The target was a GCN5-related N-acetyltransferase from Pseudomonadota, and the binder was an 89-residue minibinder.

Target sequence: MSDGGGAERSRADLEAEWLELTRGTLPGLARSRVWPVRADHCFQRILLDAVVGGVWYNAVAGRPAYRCIDGGLLARAVALGHDVVEGRADLAALNRQSLAWRRARKGSSTRAVTPDLVRSPPGRGGRV

Starting binder sequence: NPLEEEEEQASVAIQNFVESPLTEEVIATFEDQFGEFSPAEFEYVLKEAEKIFKEKGLSKKEIKRYLRIMRILYKEGLKEEAEERAEFQ

Predicted complex (target, then binder):
């Protein structure tokens, strides 16, 4: 008989916990928390990016991500998700970091939506 | 109450938008946040934002500018949302 059952949390158990956390628990709490996101894939992005330290799909070869990611990284992502549930991790800060890595990856002009015009008050007196 | 929760979430998003400088980091955050709204939800967000802008004393010209910026951020947010969802397919 294999002895691994009790001491060895199966990969399947970890994956189920990940899915329940990101598809059930976190979206449910988002109804009552002041959080920047509420969709399951947004929570998955934030947590996976955080444990990878960058855009997660550059470190995970294959789909779906939760089956292909290193088990140690998945365990850390689940733990971080529970920290978010308990208020021990700042979801907004994690989200900002995730988006920052993605902006850096793109070199995108998405931010070129004239931020100067957005920040500058209209009109400075009779200038052209 | 699910309707009340959606309105509260929209109100929080609007308050954050009004109170934040529009730096590159902040713009990315609002694109992400706005992109999760359906078109109907986003139109509600715009209506609530207009009320808040008036309460803060913004001119009609400033209000129109901010509402236009919000629509641009929403359009980009929808694009990012679709790409992000595809990452997990």
């Amino acid at each position: 008989m294999s002895d691994g059952g009790g001491a060895e949390r199966s990969r399947a158990d970890l994956e189920a916990e990940w899915l329940e956390l990101t598809r059930g628990t976190l979206p449910g709490l988002a109804r009552s928390r002041v959080w920047p996101v509420r969709a399951d894939h947004c929570f998955q992005r934030i947590l996976l990016d955080a444990v990878v330290g960058g855009v997660w799909y550059n470190a995970v070869a294959g789909r779906p991500a939760y089956r292909c990611i290193d088990g140690g990284l998945l365990a850390r992502a689940v733990a971080l998700g529970h920290d978010v549930v308990e208020g021990r991790a700042d979801l907004a800060a994690l989200n900002r970091q995730s988006l920052a890595w993605r902006r850096a990856r793109k070199g995108s002009s998405t931010r070129a939506v004239t931020p100067d015009l957005v920040r500058s008050p209209p009109g400075r007196g009779g200038r052209v | 109450n699910p309707l009340e929760e959606e309105e509260e979430q929209a109100s929080v998003a609007i308050q954050n938008f009004v109170e934040s400088p529009l730096t590159e980091e902040v713009i990315a955050t609002f694109e992400d946040q706005f992109g999760e709204f359906s078109p109907a939800e986003f139109e509600y967000v715009l209506k609530e934002a207009e009320k808040i802008f008036k309460e803060k004393g913004l001119s009609k010209k400033e209000i129109k500018r901010y509402l236009r910026i919000m629509r641009i951020l929403y359009k980009e947010g929808l694009k990012e949302e679709a790409e992000e969802r595809a990452e997990f397919q």

The site on the target combined helices and loops. It was rich in positively charged side chains, including Arg38, Arg45, Arg96, Arg102 and Lys106, and also offered the ring of His41 and the nonpolar surfaces of Leu48, Trp56 and Leu99. All structures and effects on binding were computed, not measured, and reflect how a structure prediction model judged the interface.

Each trial made one or two mutations in the working design, meaning the best binder up to that point, and was compared with it.

## Trial 1: positions 29 and 81

The binder was altered by mutating threonine 29 to tryptophan and glutamate 81 to isoleucine. Its predicted grip on the target was thereby loosened. Thr29, in the binder's second helix, had grazed target Arg96 and Leu99, while Glu81, in the fourth, had rested against target His41 and hydrogen-bonded to it.

The variant could not be placed reliably on the target, so its contacts were unknown. Too much bulk at 29 or the loss of a polar partner for His41 could have been responsible. The starting design was kept.

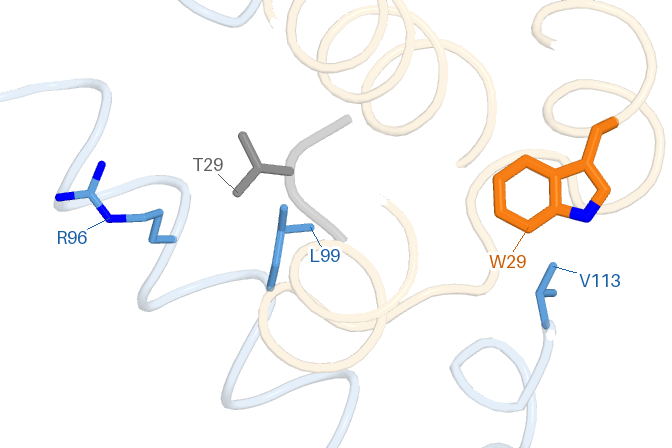
Threonine 29 to tryptophan, laid onto the earlier pose near target Arg96, Leu99 and Val113, with the old side chain gray, the new one orange and target residues blue. Only one of the repeated predictions is pictured each time, with dashes for its possible hydrogen bonds; some don't hold up in repeat predictions, and the text doesn't count them.

## Trial 2: position 81

The predicted affinity of the glutamate 81 to histidine variant, set against the working design, came out far ahead. Histidine kept the hydrogen bond to target His41, and the binder shifted. Binder Gln9 gained a hydrogen bond to the backbone of target Ala30, and binder Glu87 a salt bridge to target Arg105, while some packing against target Val113 and Arg45 was lost.

Histidine may have satisfied His41 in a geometry that seated the whole binder better. This variant became the working design.

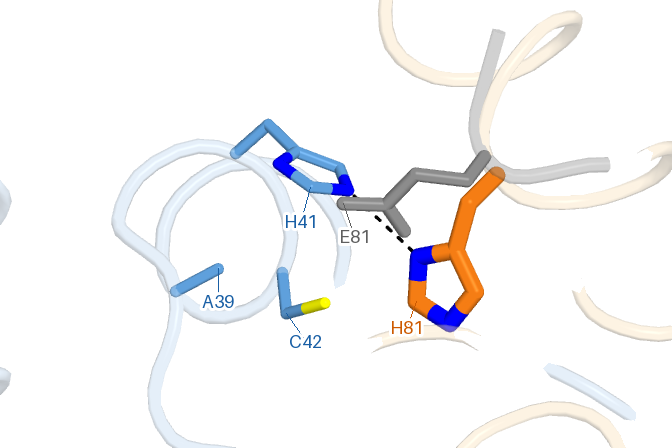
Glutamate 81 to histidine, beside target Ala39, His41 and Cys42.

## Trial 3: position 29

The computed verdict on threonine 29 to valine was a probable gain in affinity. Both side chains only brushed target Arg96 and Leu99, so the contacts did not explain it. Valine replaces threonine's hydroxyl with a methyl group at almost the same size, which may have suited the neighboring leucine without adding tryptophan's bulk. The mutation was carried forward.

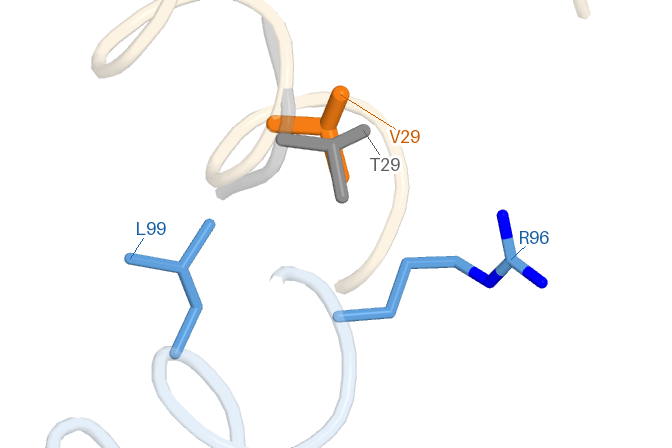
Threonine 29 to valine, with target Arg96 and Leu99.

## Trial 4: positions 5 and 6

Modelling placed glutamate 5 to isoleucine, together with glutamate 6 to threonine, above the working design. In the binder's opening loop, Glu5 had grazed target Arg31, and Glu6 had lacked a steady partner. Afterward, Ile5 lay against target Arg38 and Thr6 lightly touched Arg31.

An arginine's carbon stem can support a nonpolar side chain, which may have favored isoleucine, but neither mutation was tested alone. Both were carried forward.

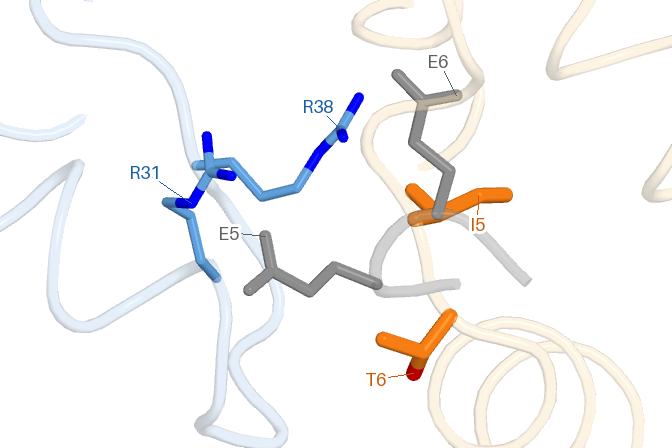
Glutamate 5 to isoleucine and glutamate 6 to threonine, with target Arg31 and Arg38.

## Trial 5: position 85

There was reason to expect that arginine 85 to valine made binding neither stronger nor weaker. From the binder's fourth helix, both side chains leaned on target His41, suggesting that this contact needed neither arginine's length nor its charge. The working design kept Arg85.

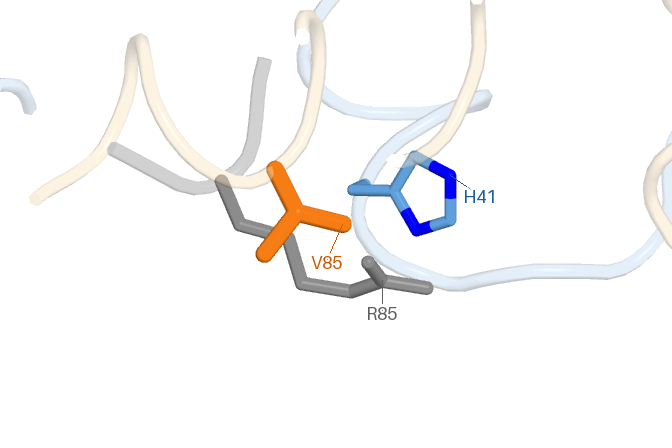
Arginine 85 to valine, next to target His41.

## Trial 6: position 69

Mutating isoleucine 69 to valine left the binder's modelled grip as it was. Valine is one carbon smaller, yet it still reached from the fourth helix to target Leu117. The extra carbon apparently added little to this nonpolar contact, and the mutation was not adopted.

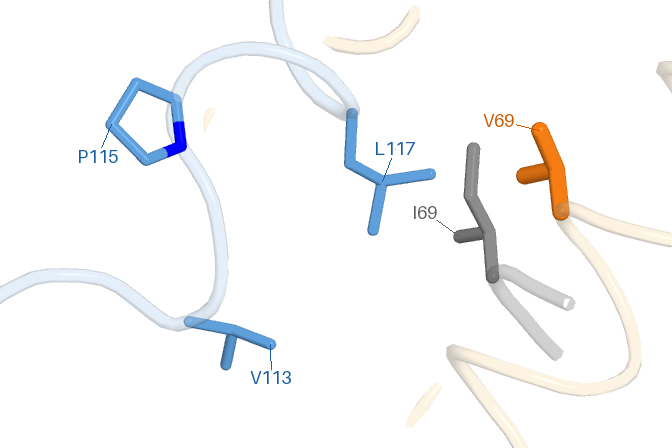
Isoleucine 69 to valine, near target Val113, Pro115 and Leu117.

## Trial 7: position 24

The computed affinity of the glutamate 24 to proline variant came out even with the working design. Glu24 had skimmed target Arg103 and Ser109, and proline skimmed only Arg103. The adjacent binder Glu25 lost its salt bridge to target Arg96.

Proline usually disrupts helices, but this position lay at the start of the second helix, where its ring is more easily accommodated. Glu24 was retained.

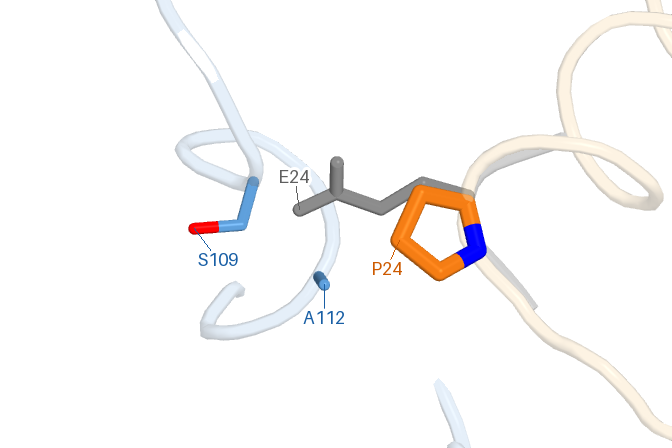
Glutamate 24 to proline, near target Ser109 and Ala112.

## Trial 8: positions 41 and 81

The prediction for glutamate 41 to histidine with histidine 81 to tyrosine was a large loss in affinity. Binder Glu41, in the third helix, had formed a salt bridge with target Arg38, and its replacement found no steady partner. At 81, tyrosine lay against target Ala39 and His41 but lacked the earlier hydrogen bond.

New contacts from binder Glu84 and Phe88, including a hydrogen bond from Glu84 to target His41, did not compensate. Either lost polar interaction could have mattered, and both mutations were discarded.

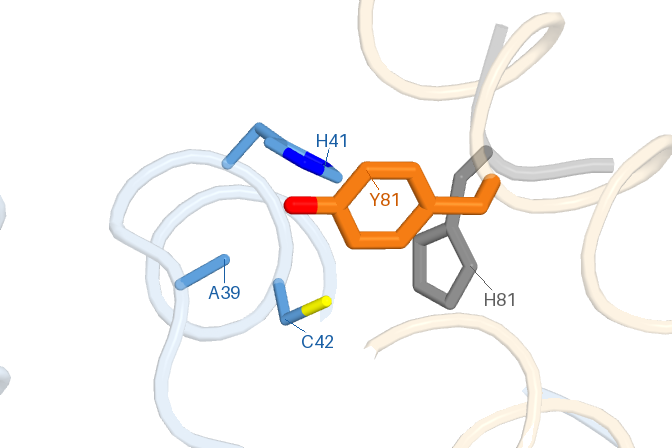
Histidine 81 to tyrosine, beside target Ala39, His41 and Cys42.

## Trial 9: positions 36 and 65

The calculation placed glutamate 36 to serine, paired with arginine 65 to lysine, level with the working design. Glu36, in the second helix, had nestled against target Val37, Arg38, Ala39 and Cys42, hydrogen-bonding to the backbone of Arg38 and Ala39. Serine merely brushed Arg38. In the fourth helix, lysine lost Arg65's hydrogen bond to the backbone of target Leu117.

Binder Ile5 and Glu83 also lost interactions, so the contacts did not explain the even result. Neither mutation was kept.

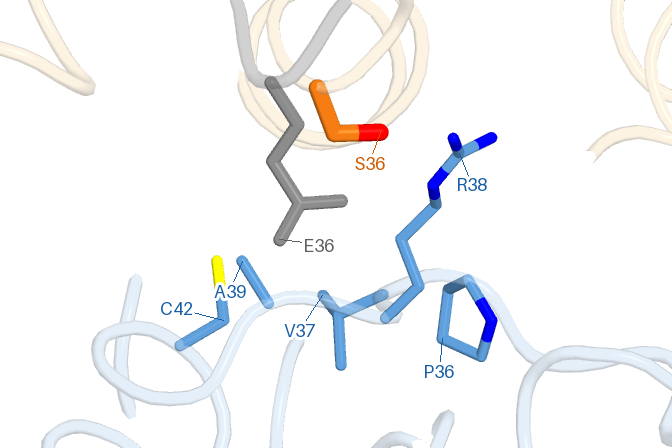
Glutamate 36 to serine, with target Pro36, Val37, Arg38, Ala39 and Cys42.

## Trial 10: position 23

Threonine 23 to serine was expected to make binding neither stronger nor weaker. This binder loop position had no lasting contact with the target in either form. Salt bridges from binder Glu25 to target Arg96 and from binder Glu83 to target Lys106 disappeared at no apparent cost. The working design stayed unchanged.

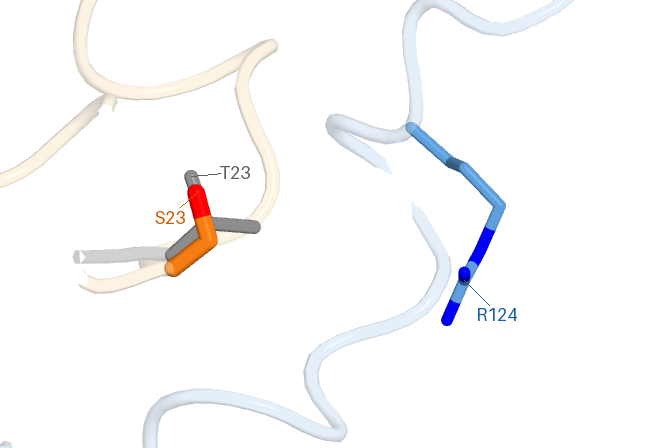
Threonine 23 to serine, shown with target Arg124.

## Trial 11: positions 65 and 85

The binder was altered by arginine 65 to leucine and arginine 85 to glutamine, and its predicted grip stayed about the same. Leucine gave up the hydrogen bond to the backbone of target Leu117, glutamine still rested on target His41, and binder Ile5 slipped off target Arg38.

Together with trials 5 and 9, this suggested that neither binder arginine was essential. The mutations were not carried forward.

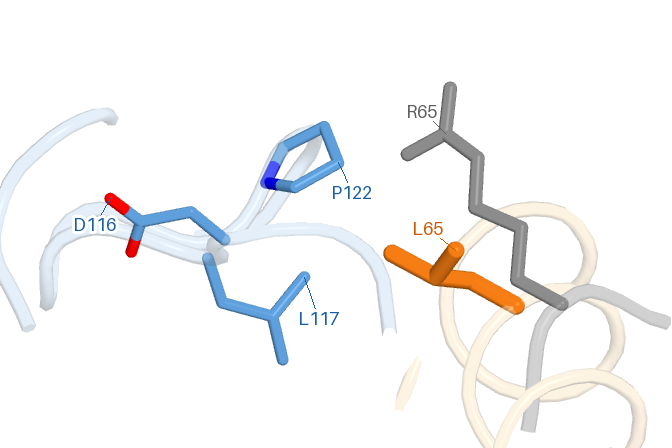
Arginine 65 to leucine, near target Asp116, Leu117 and Pro122.

## Trial 12: positions 22 and 88

With leucine 22 to methionine and phenylalanine 88 to leucine, predicted affinity came out far behind the working design. Phe88, near the end of the fourth helix, had fitted against target His41, Gln44, Leu48 and Trp56. Leucine lost Leu48 and picked up target Arg45. Loop position 22, previously without a steady contact, now grazed target Leu117 and Val118.

The binder shifted, rearranging its packing and losing salt bridges to target Arg96 and Lys106. The aromatic ring plausibly filled its niche better than leucine could, although methionine's share could not be separated. Both mutations were dropped.

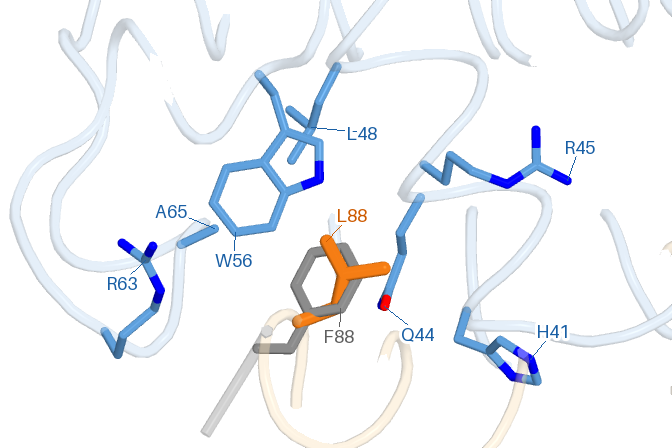
Phenylalanine 88 to leucine, among target His41, Gln44, Arg45, Leu48 and Trp56.

## Trial 13: positions 25 and 37

The computed reading of glutamate 25 to aspartate with phenylalanine 37 to leucine was probably no real difference in affinity. Glu25, in the second helix, had formed a salt bridge with target Arg96 and lain against target Arg103, whereas the shorter aspartate only grazed Arg103. In the following loop, leucine kept just a trace of Phe37's contact with target Arg38, which also lost binder Ile5.

These contacts appeared dispensable, and the working design stood.

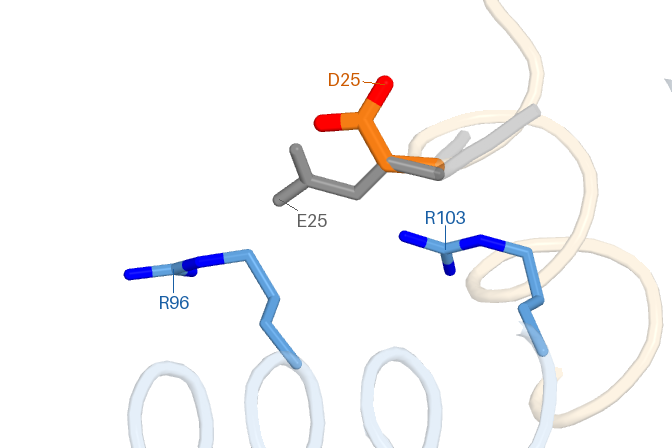
Glutamate 25 to aspartate, with target Arg96 and Arg103.

## Trial 14: positions 32 and 36

Modelling put aspartate 32 to glutamate, combined with glutamate 36 to serine, on a level with the working design. In the second helix, Glu32 preserved the salt bridge to target Arg45 and the contact with target Leu99, but lost the hydrogen bond to target Asn95. Ser36 held only a backbone hydrogen bond with target Arg38, from which binder Ile5 and Phe37 withdrew.

Again, Glu36 seemed to matter less than its contacts implied. Neither mutation was adopted.

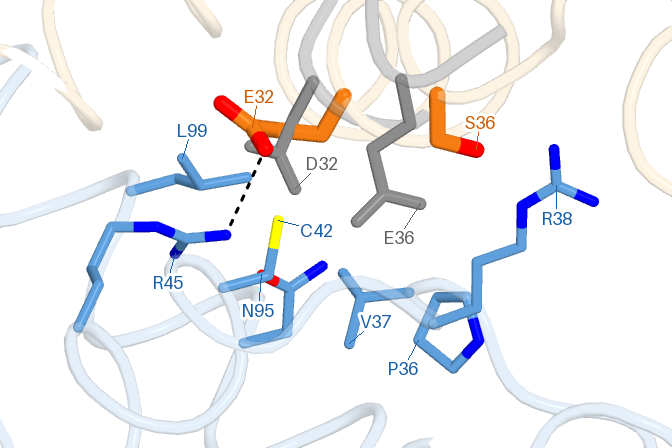
Aspartate 32 to glutamate and glutamate 36 to serine, near target Arg38, Arg45, Asn95 and Leu99.

## Trial 15: position 32

There was reason to expect little change in binding from aspartate 32 to asparagine. The neutral amide replaced the salt bridge to target Arg45 with a hydrogen bond and kept the contacts with target Asn95 and Leu99, although binder Ile5 and Ala28 lost their packing.

A polar partner for Arg45 therefore seemed sufficient here, charged or not. Asp32 remained.

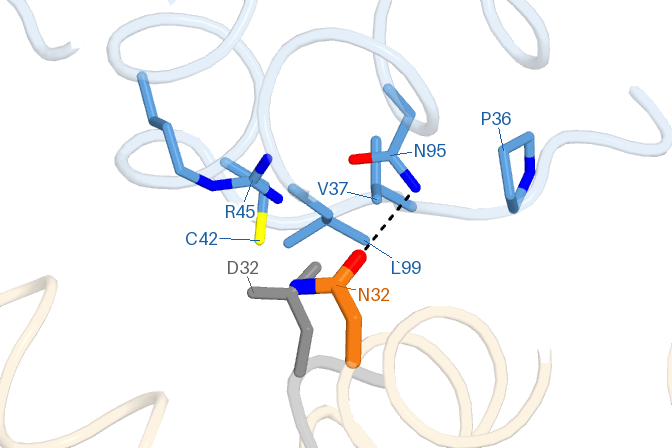
Aspartate 32 to asparagine, near target Arg45, Asn95 and Leu99.

## Trial 16: positions 23 and 80

The binder was altered by threonine 23 to tryptophan and glutamate 80 to aspartate, which greatly loosened its predicted grip. Thr23 had made no steady contact, while Glu80, in the fourth helix, had formed a salt bridge with target Lys106.

No trustworthy arrangement of the complex emerged, leaving the cause uncertain. Aspartate may have been too short to reach the lysine, or tryptophan too large for a loop that had tolerated serine. Both were rejected.

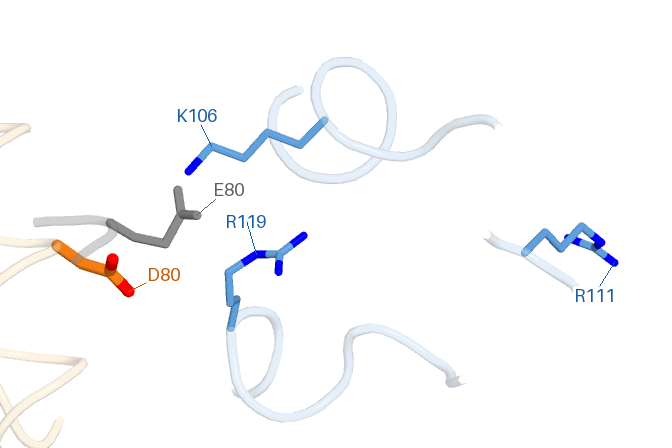
Glutamate 80 to aspartate, with target Lys106, Arg111 and Arg119.

## The final design and the target's preferences

The best design was the one from trial 4, carrying glutamate 5 to isoleucine, glutamate 6 to threonine, threonine 29 to valine and glutamate 81 to histidine. Its predicted binding ranked far above that of the start, and its interface was modelled with confidence.

Final binder sequence: NPLEITEEQASVAIQNFVESPLTEEVIAVFEDQFGEFSPAEFEYVLKEAEKIFKEKGLSKKEIKRYLRIMRILYKEGLKEHAEERAEFQ

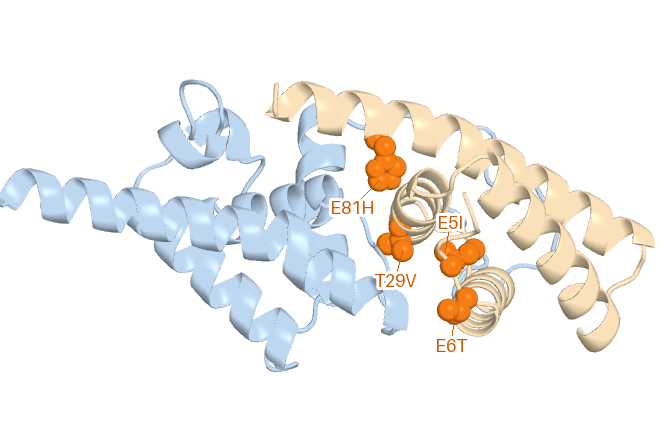
The whole final complex, with the target pale blue, the binder pale orange and side chains that differ from the start as orange spheres.

The predictions favored a binder whose fourth helix closely engaged target His41. Histidine at binder position 81 had the clearest support, and a compact nonpolar valine at 29 also helped on its own. Isoleucine 5 and threonine 6 were favored as a pair. The best model set binder Phe88 against target Leu48 and Trp56, and matched the site's positive charge with acidic side chains: binder Glu41 met target Arg38, Asp32 and Glu84 met Arg45, Glu80 and Glu83 met Lys106, and Glu87 met Arg102.

Binder position 32 accepted other polar side chains, and 24, 25, 36, 37, 65, 69 and 85 tolerated the replacements tried. The warnings all came from paired mutations, so each remained tentative. Within that limit, the predictions favored keeping an aromatic ring at 88 and glutamates at 41 and 80, and avoiding tryptophan at 23 or 29, methionine at 22, and isoleucine or tyrosine at 81.